Student: The target is a periplasmic protein from Neisseria sp. 3986, with this sequence: MKKTFTALLISAAAASPLAMAKDVNIAENTSGLPAAQVENIARAAMALGAKEPLVIQKSADGVRISGSDSAVCQVKLSQDANPKILNVSCKK

The starting design is a 70-residue minibinder: SNLSDEEVIEIVRERVRRFIERYPEKFEDSSPSMYEFIIKFFLYEFKENGESATEETLEEYEDYLEDLLL

The predicted pose of the binder on its target:
């Protein structure tokens, strides 16, 4: 049972069509990324201090995430169908 | 949550250090900022999930990091 930790937030989606924004408050997301990846990168930005609501926008090599507290995070992503986080950097 | 915040931080730092050392081809050239991000993300997830730092939860989170980063 190696994956029980990762099932904490996502596995209930089959019973409810609610937007994932209700667990992480995302005001706008124009990244085009899969929902699971959007949640992962949003939580990464929050871990580095960005405050909800978040705005997530596509950038040249990943996404830019803006928090309500003027925090701006750059997340560099791999070019895979299942993108991996290569780097996260935030400034306020 | 019978451990202090400082105790949890040190446990997580040690586990992250060992995690990175297991994948030297992936992380040997990583910047110090990537190391700090992994530690902060690990700690943030413990805090948000209300979990204790046990061997079981640390191993589960390491599996999550593998999916996220590797």
């Amino acid at each position: 049972m190696k994956k029980t930790f990762t099932a904490l937030l996502i596995s209930a989606a089959a019973a409810s069509p609610l937007a994932m924004a209700k667990d992480v408050n995302i005001a706008e997301n124009t990244s085009g990324l899969p929902a699971a990846q959007v949640e992962n990168i949003a939580r990464a930005a929050m871990a580095l201090g960005a405050k909800e609501p978040l705005v997530i926008q596509k950038s040249a090599d990943g996404v830019r995430i803006s928090g309500s507290d003027s925090a701006v995070c750059q997340v560099k992503l791999s070019q895979d169908a299942n993108p991996k986080i290569l780097n996260v950097s935030c400034k306020k | 949550s019978n451990l202090s915040d400082e105790e949890v931080i040190e446990i997580v730092r040690e586990r992250v250090r060992r995690f990175i050392e297991r994948y030297p081809e992936k992380f040997e050239d990583s910047s110090p900022s990537m190391y700090e991000f992994i530690i902060k993300f690990f700690l943030y997830e413990f805090k948000e999930n209300g979990e204790s730092a046990t061997e079981e939860t640390l191993e589960e989170y390491e599996d999550y990091l593998e999916d996220l980063l590797l």

How does it sit on the target?

Tutor: All the structures and binding changes here are computed, with no measurement to confirm them. The binder uses its second and third helices. On helix 2, M34 lies against target L86 and N87, F37 against target A44, L48 and V88, K40 against target L48, and Y44 against target M46 and A47.

On helix 3, E60, Y61, D63 and Y64 cover the target's K2, F5 and T6, and Y64 hydrogen bonds to target N40. Binder D67 makes a backbone hydrogen bond with target K84. Binder L68 and L69 rest on target I85, with L68 also touching target N40 and bonding to I85 backbone to backbone.

Student: That is our first reference, the best design so far. What does F41→N + Y44→Q + N49→I do to it?

Tutor: Predicted affinity falls sharply. In the reference, binder Y44 covers target M46 and A47, F41 grazes target A47, and N49 has no stable partner. The variant cannot be placed reliably. Trading two aromatic rings for polar amides plausibly removes nonpolar surface from helix 2, but no single mutation can be blamed.

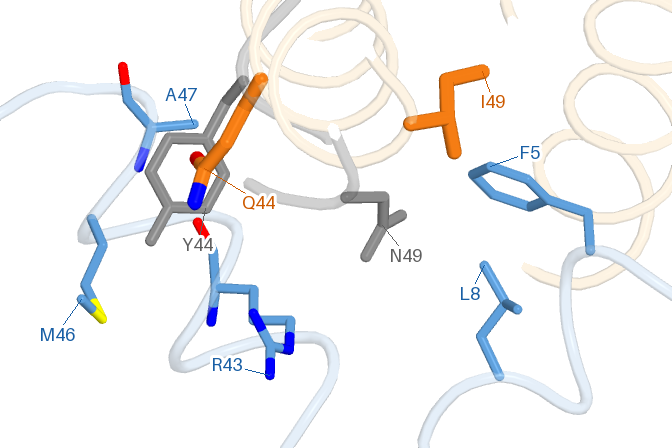
Y44→Q and N49→I, overlaid on the earlier pose near target R43, M46 and A47, with old side chains gray, new ones orange and target residues blue. Each close-up shows one of several predicted models, with close polar atoms joined by dashes; the text follows the consensus of the predictions, so the two can differ.

Student: What about K26→R + L68→M + L70→V?

Tutor: The calculation favors it, and it becomes the reference. Binder K26, in a loop, has no lasting contact, whereas R26 hydrogen bonds to the backbone of target I85 and leans on target L86. Binder M68 keeps the contacts of L68, V70 only brushes target K84 as L70 does, and F41 now settles on target A47. Arginine's long reach and hydrogen bond donors suit an exposed backbone, although this round cannot separate the three mutations.

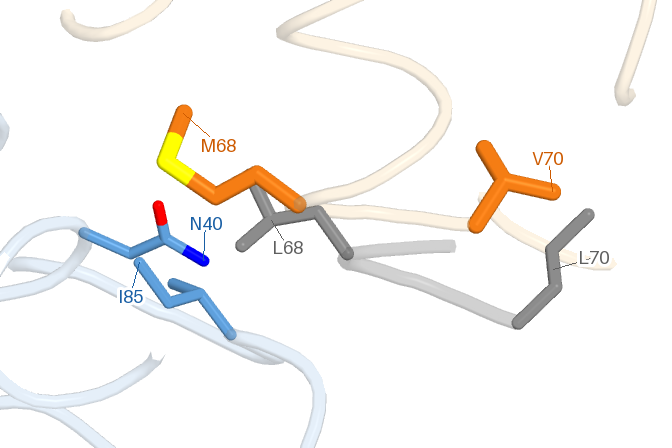
L68→M and L70→V, with target N40 and I85.

Student: And V70→Q, at the binder's C terminus?

Tutor: It is strongly disfavored, so V70 stays. The valine has only a glancing contact with target K84, yet the glutamine variant has no dependable binding pose. So light a contact does not explain so large a loss.

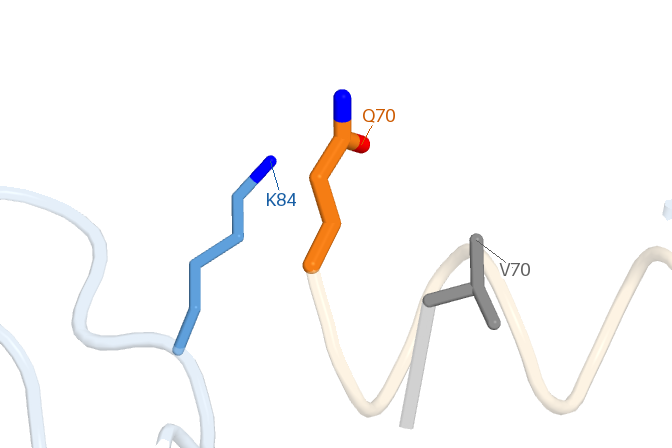
V70→Q beside target K84.

Student: How does M34→E fare on helix 2?

Tutor: It is expected to reduce affinity and is dropped. Methionine lies against target L86 and N87, while glutamate hardly reaches L86, and binder R26 loses its packing on that leucine too. A charged carboxylate is probably a poor neighbor for this nonpolar side chain.

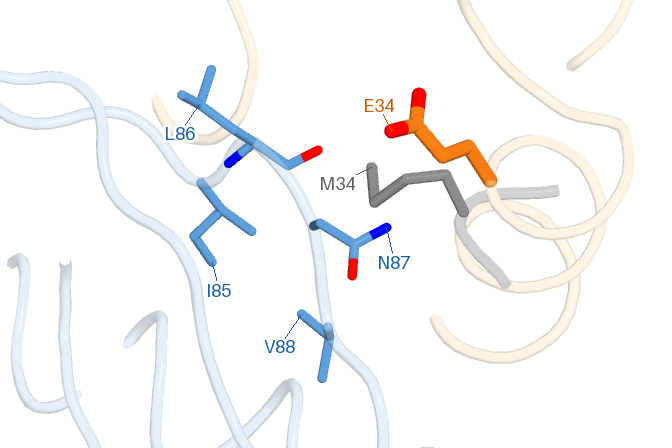
M34→E along target I85, L86, N87 and V88.

Student: What happens with Y44→F?

Tutor: Predicted affinity is about level, and the reference keeps tyrosine. Either ring covers target M46 and A47, which suggests that the hydroxyl adds little in this design.

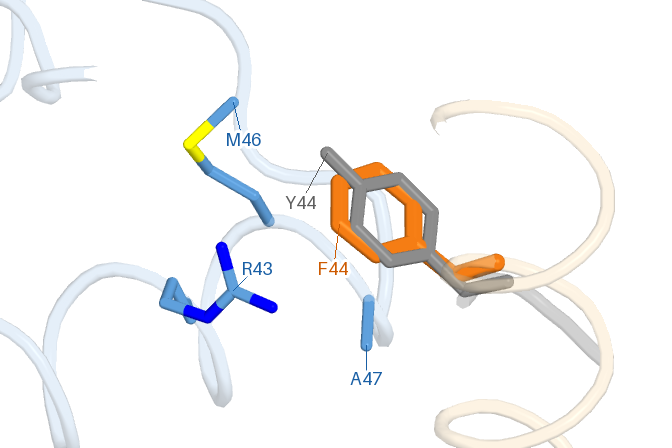
Y44→F with target R43, M46 and A47.

Student: And D63→E, on helix 3?

Tutor: The calculation has no real preference, so D63 remains. In the current reference this aspartate has no stable target contact, and the longer glutamate finds none either. Binder F41 loses its contact with target A47 at no evident cost.

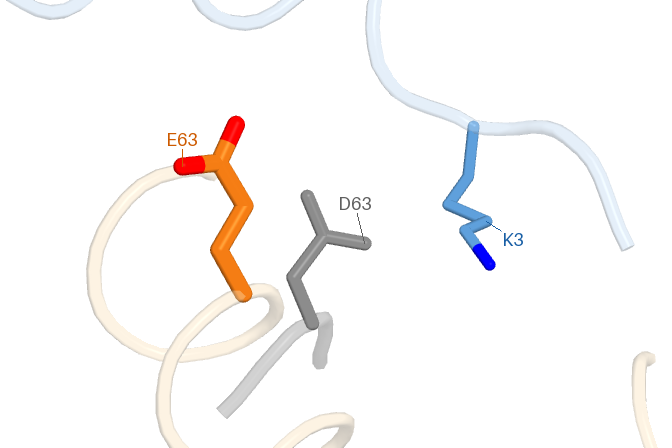
D63→E near target K3.

Student: What does S30→N do?

Tutor: Predicted affinity rises, and this variant is the new reference. The serine, in a binder loop, has no steady partner, but asparagine hydrogen bonds to the backbone of target L86. Its longer amide side chain likely spans a gap that serine cannot, adding a hold on the stretch that binder R26 already reaches.

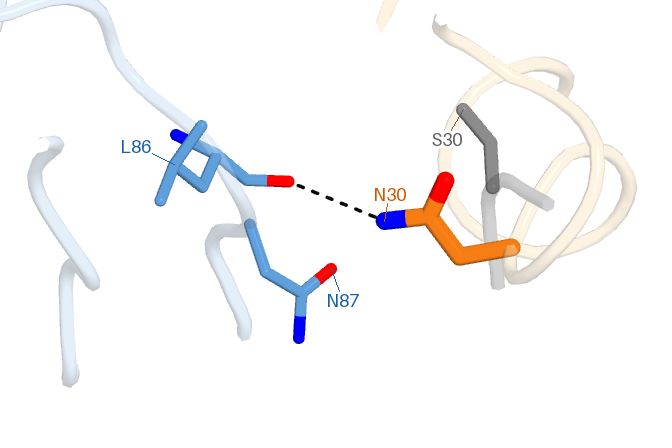
S30→N beside target L86 and N87.

Student: How about I9→L + F42→Y?

Tutor: The pair is expected to enhance affinity, and both are carried forward. Neither position 9 on helix 1 nor position 42 on helix 2 engages the target, before or after. The binder's own packing may change, but the contacts do not explain the gain or say which mutation supplies it.

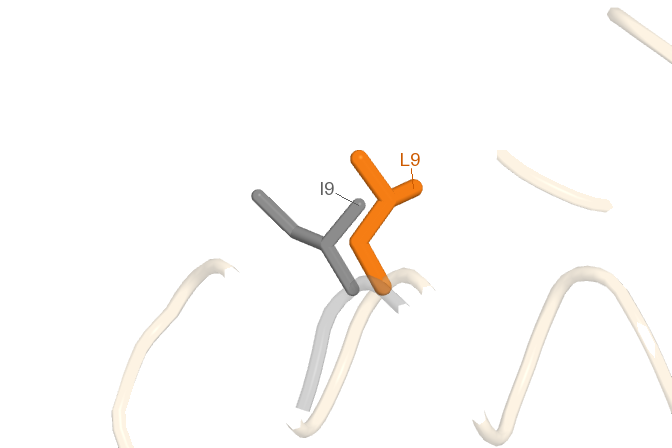
I9→L, with no target residue close enough to draw.

Student: What does Y44→F do on this reference?

Tutor: Here it is disfavored, and tyrosine stays. Phenylalanine still covers target M46 and A47 and also touches target R43, but the binder shifts its position. An added contact need not help, and the effect of removing the hydroxyl seems to depend on the surrounding sequence.

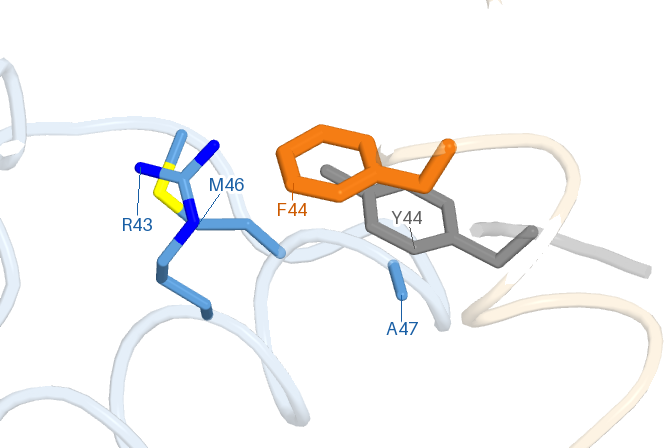
Y44→F alongside target R43, M46 and A47.

Student: What comes of K40→L + E51→I + V70→Q?

Tutor: Predicted affinity falls steeply, and none is kept. In the reference, binder K40 rests on target L48, while E51 and V70 just skim target P17 and K84, respectively. The variant gives no trustworthy pose from which to read contacts. V70→Q is a suspect because it does similar damage alone, so this round says little about the other two.

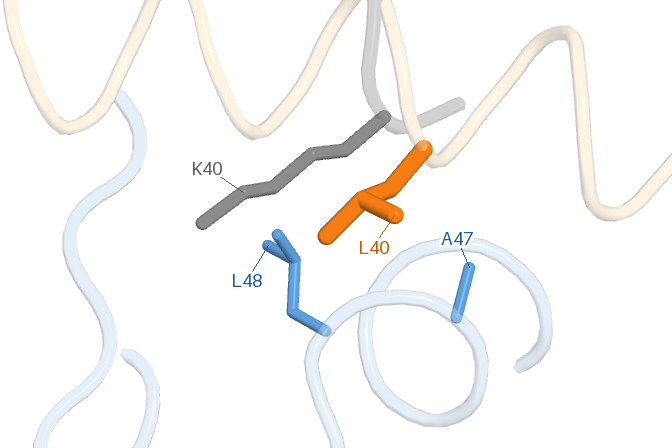
K40→L near target A47 and L48.

Student: And N2→L?

Tutor: Expected affinity is essentially unchanged, and the reference stands. This position, in the binder's N-terminal loop, makes no lasting target contact as either a polar or a nonpolar residue.

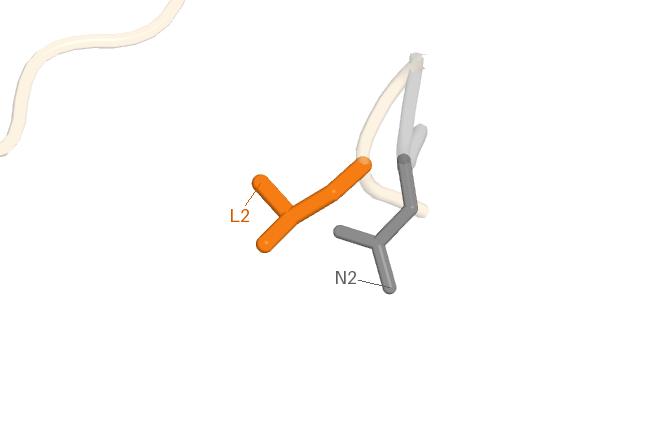
N2→L, with no target residue within drawing distance.

Student: What about E59→D?

Tutor: It is neither favored nor disfavored, so E59 remains. The mutation shortens a helix 3 side chain while keeping its charge, and neither version engages the target.

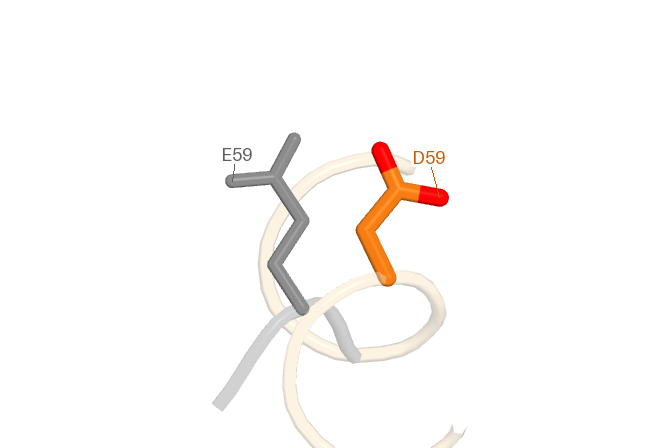
E59→D, with no target residue near enough to show.

Student: How does F37→Y fare?

Tutor: The calculation disfavors it, and phenylalanine stays. Both rings sit against target A44, L48 and V88, but with tyrosine, binder F41 loses its packing on target R43 and A47. The patch around position 37 is nonpolar, so a hydroxyl may be hard to accommodate without disturbing the next turn of the helix.

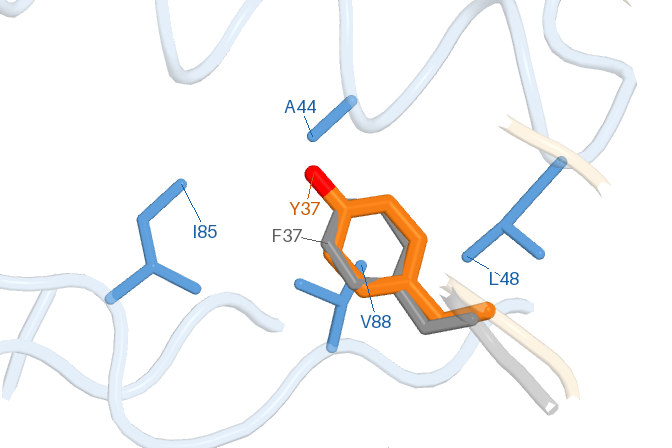
F37→Y among target A44, L48, I85 and V88.

Student: What does V16→A do, on helix 1?

Tutor: It is expected to enhance affinity, and it joins the reference. Neither valine nor alanine contacts the target steadily. Elsewhere, binder N30 gains a hydrogen bond to target N87, while F41 leaves target R43. The smaller side chain may let the binder settle differently, which would make this an indirect effect.

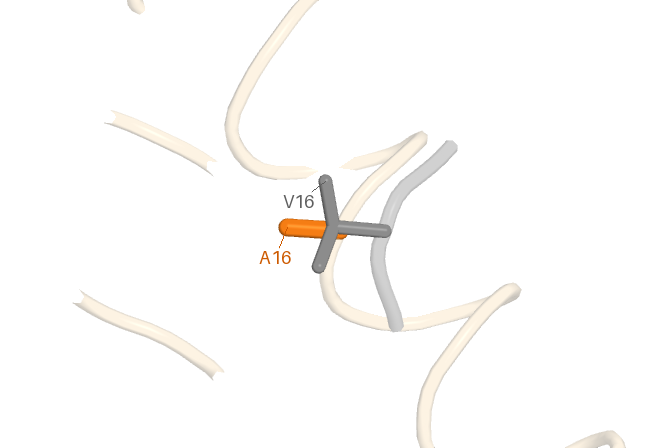
V16→A, with no target residue close enough to appear.

Student: With A16 in place, what does F37→Y do?

Tutor: Predicted affinity falls again, so F37 is retained. The ring keeps target A44, L48 and V88 as partners, but the binder moves. Binder N30 and M34 gain packing on target N87, and binder E48 forms a salt bridge with target K22. Lost are the hydrogen bonds from R26 to target I85 and from N30 to target N87, along with the contact of F41 with target A47. Both rounds with this mutation fit a patch that prefers a plain ring.

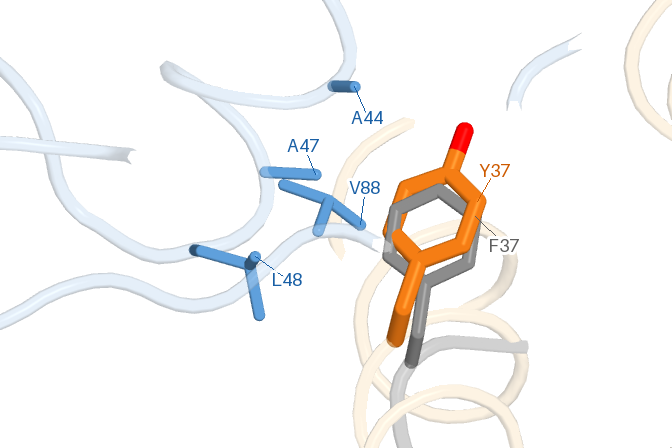
F37→Y with target A44, A47, L48 and V88.

Student: What about N2→L + Y44→F + E66→I?

Tutor: The combination is disfavored and set aside. Binder position 2 stays free of the target, position 44 still covers target M46 and A47, and position 66 on helix 3 only grazes target K84 either way. Binder R26, however, exchanges target I85 and L86 for a salt bridge with target D80 and packing on K84. Binder M34 gains contact with target N87, while N30 loses its hydrogen bond there. The rearranged loop contacts may account for the loss.

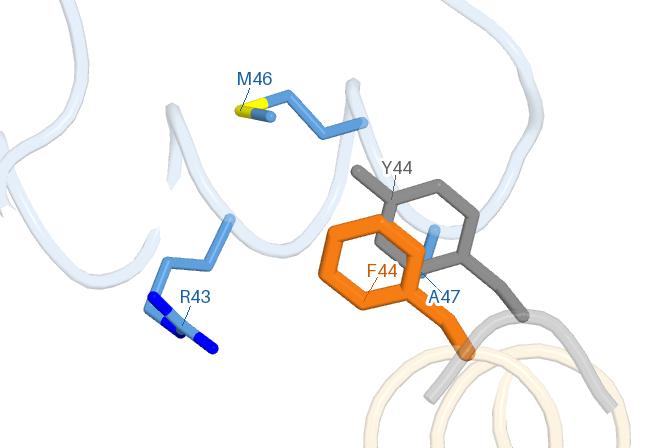
Y44→F next to target R43, M46 and A47.

Student: And V12→A + Y44→F?

Tutor: This pair is expected to reduce affinity, so the reference holds. Position 12 on helix 1 has no stable target partner in either form, and the ring at 44 keeps target M46 and A47. Binder Y64 gains packing on target N40, but N30 loses its bond to target N87 and F41 comes off target A47. Those losses could outweigh the gain.

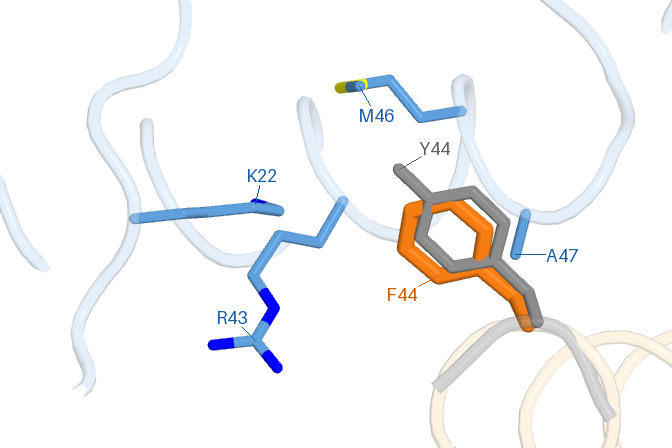
Y44→F with target K22, R43, M46 and A47.

Student: How does N2→L + Y44→F compare?

Tutor: Predicted affinity stays about the same, and the reference is unchanged. Binder L2 finds no partner, F44 covers target M46 and A47 as tyrosine does, and Y64 gains packing on target N40 in a shifted pose. The disfavored triple differs from this pair only by E66→I, which points to that mutation as costly in this setting. V12→A is also a suspect in the previous round, though less cleanly isolated.

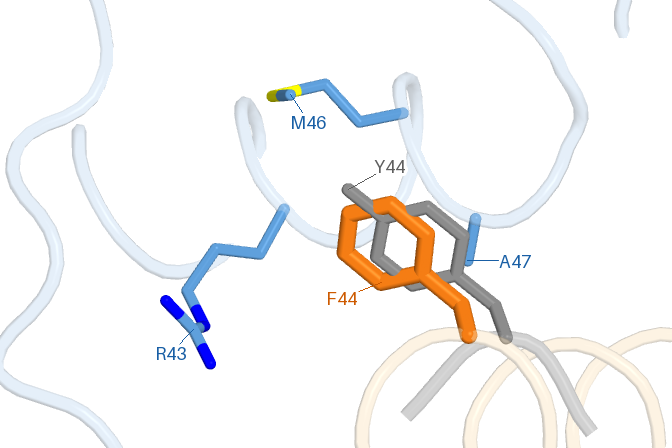
Y44→F near target R43, M46 and A47.

Student: Which design is best overall?

Tutor: The one carrying I9→L + V16→A + K26→R + S30→N + F42→Y + L68→M + L70→V. The calculation favors it strongly over the start and models its interface with confidence. Its sequence is: SNLSDEEVLEIVRERARRFIERYPERFEDNSPSMYEFIIKFYLYEFKENGESATEETLEEYEDYLEDMLV

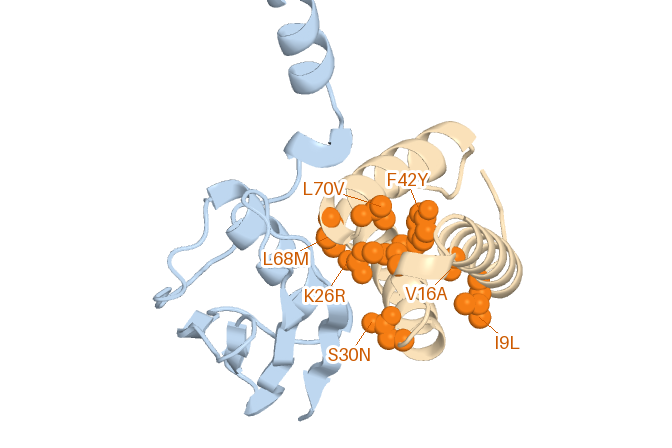
The whole final complex, with the target pale blue, the binder pale orange and side chains that differ from the start as orange spheres.

Student: So what does this target want from a binder?

Tutor: The predictions favor nonpolar cover for the target helix around A44 to L48. Binder F37 sits on target A44, L48 and V88, K40 on target L48, F41 on target A47, and Y44 on target M46 and A47. Position 37 does better as phenylalanine than tyrosine, while at 44 phenylalanine at best matches tyrosine. Beside them, binder E45 forms a salt bridge with target R43.

They also favor hydrogen bonding side chains along target I85 to N87: arginine at binder position 26 and asparagine at 30 reach the backbone, and N30 and S33 bond to N87. On helix 3, Y61 and Y64 cover target L18, Y64 also meets target R43 and N40, D67 pairs with target K84, and the nonpolar M68 and L69 lie on target I85. Most of these helix 3 residues are never varied, so their roles rest on the modelled structure.

The predictions argue against glutamate at binder position 34, glutamine at 70, probably isoleucine at 66, and the combination that puts amides in place of the rings at 41 and 44. Away from the interface, they favor keeping A16 and the pair L9 and Y42, even though none of these holds the target directly.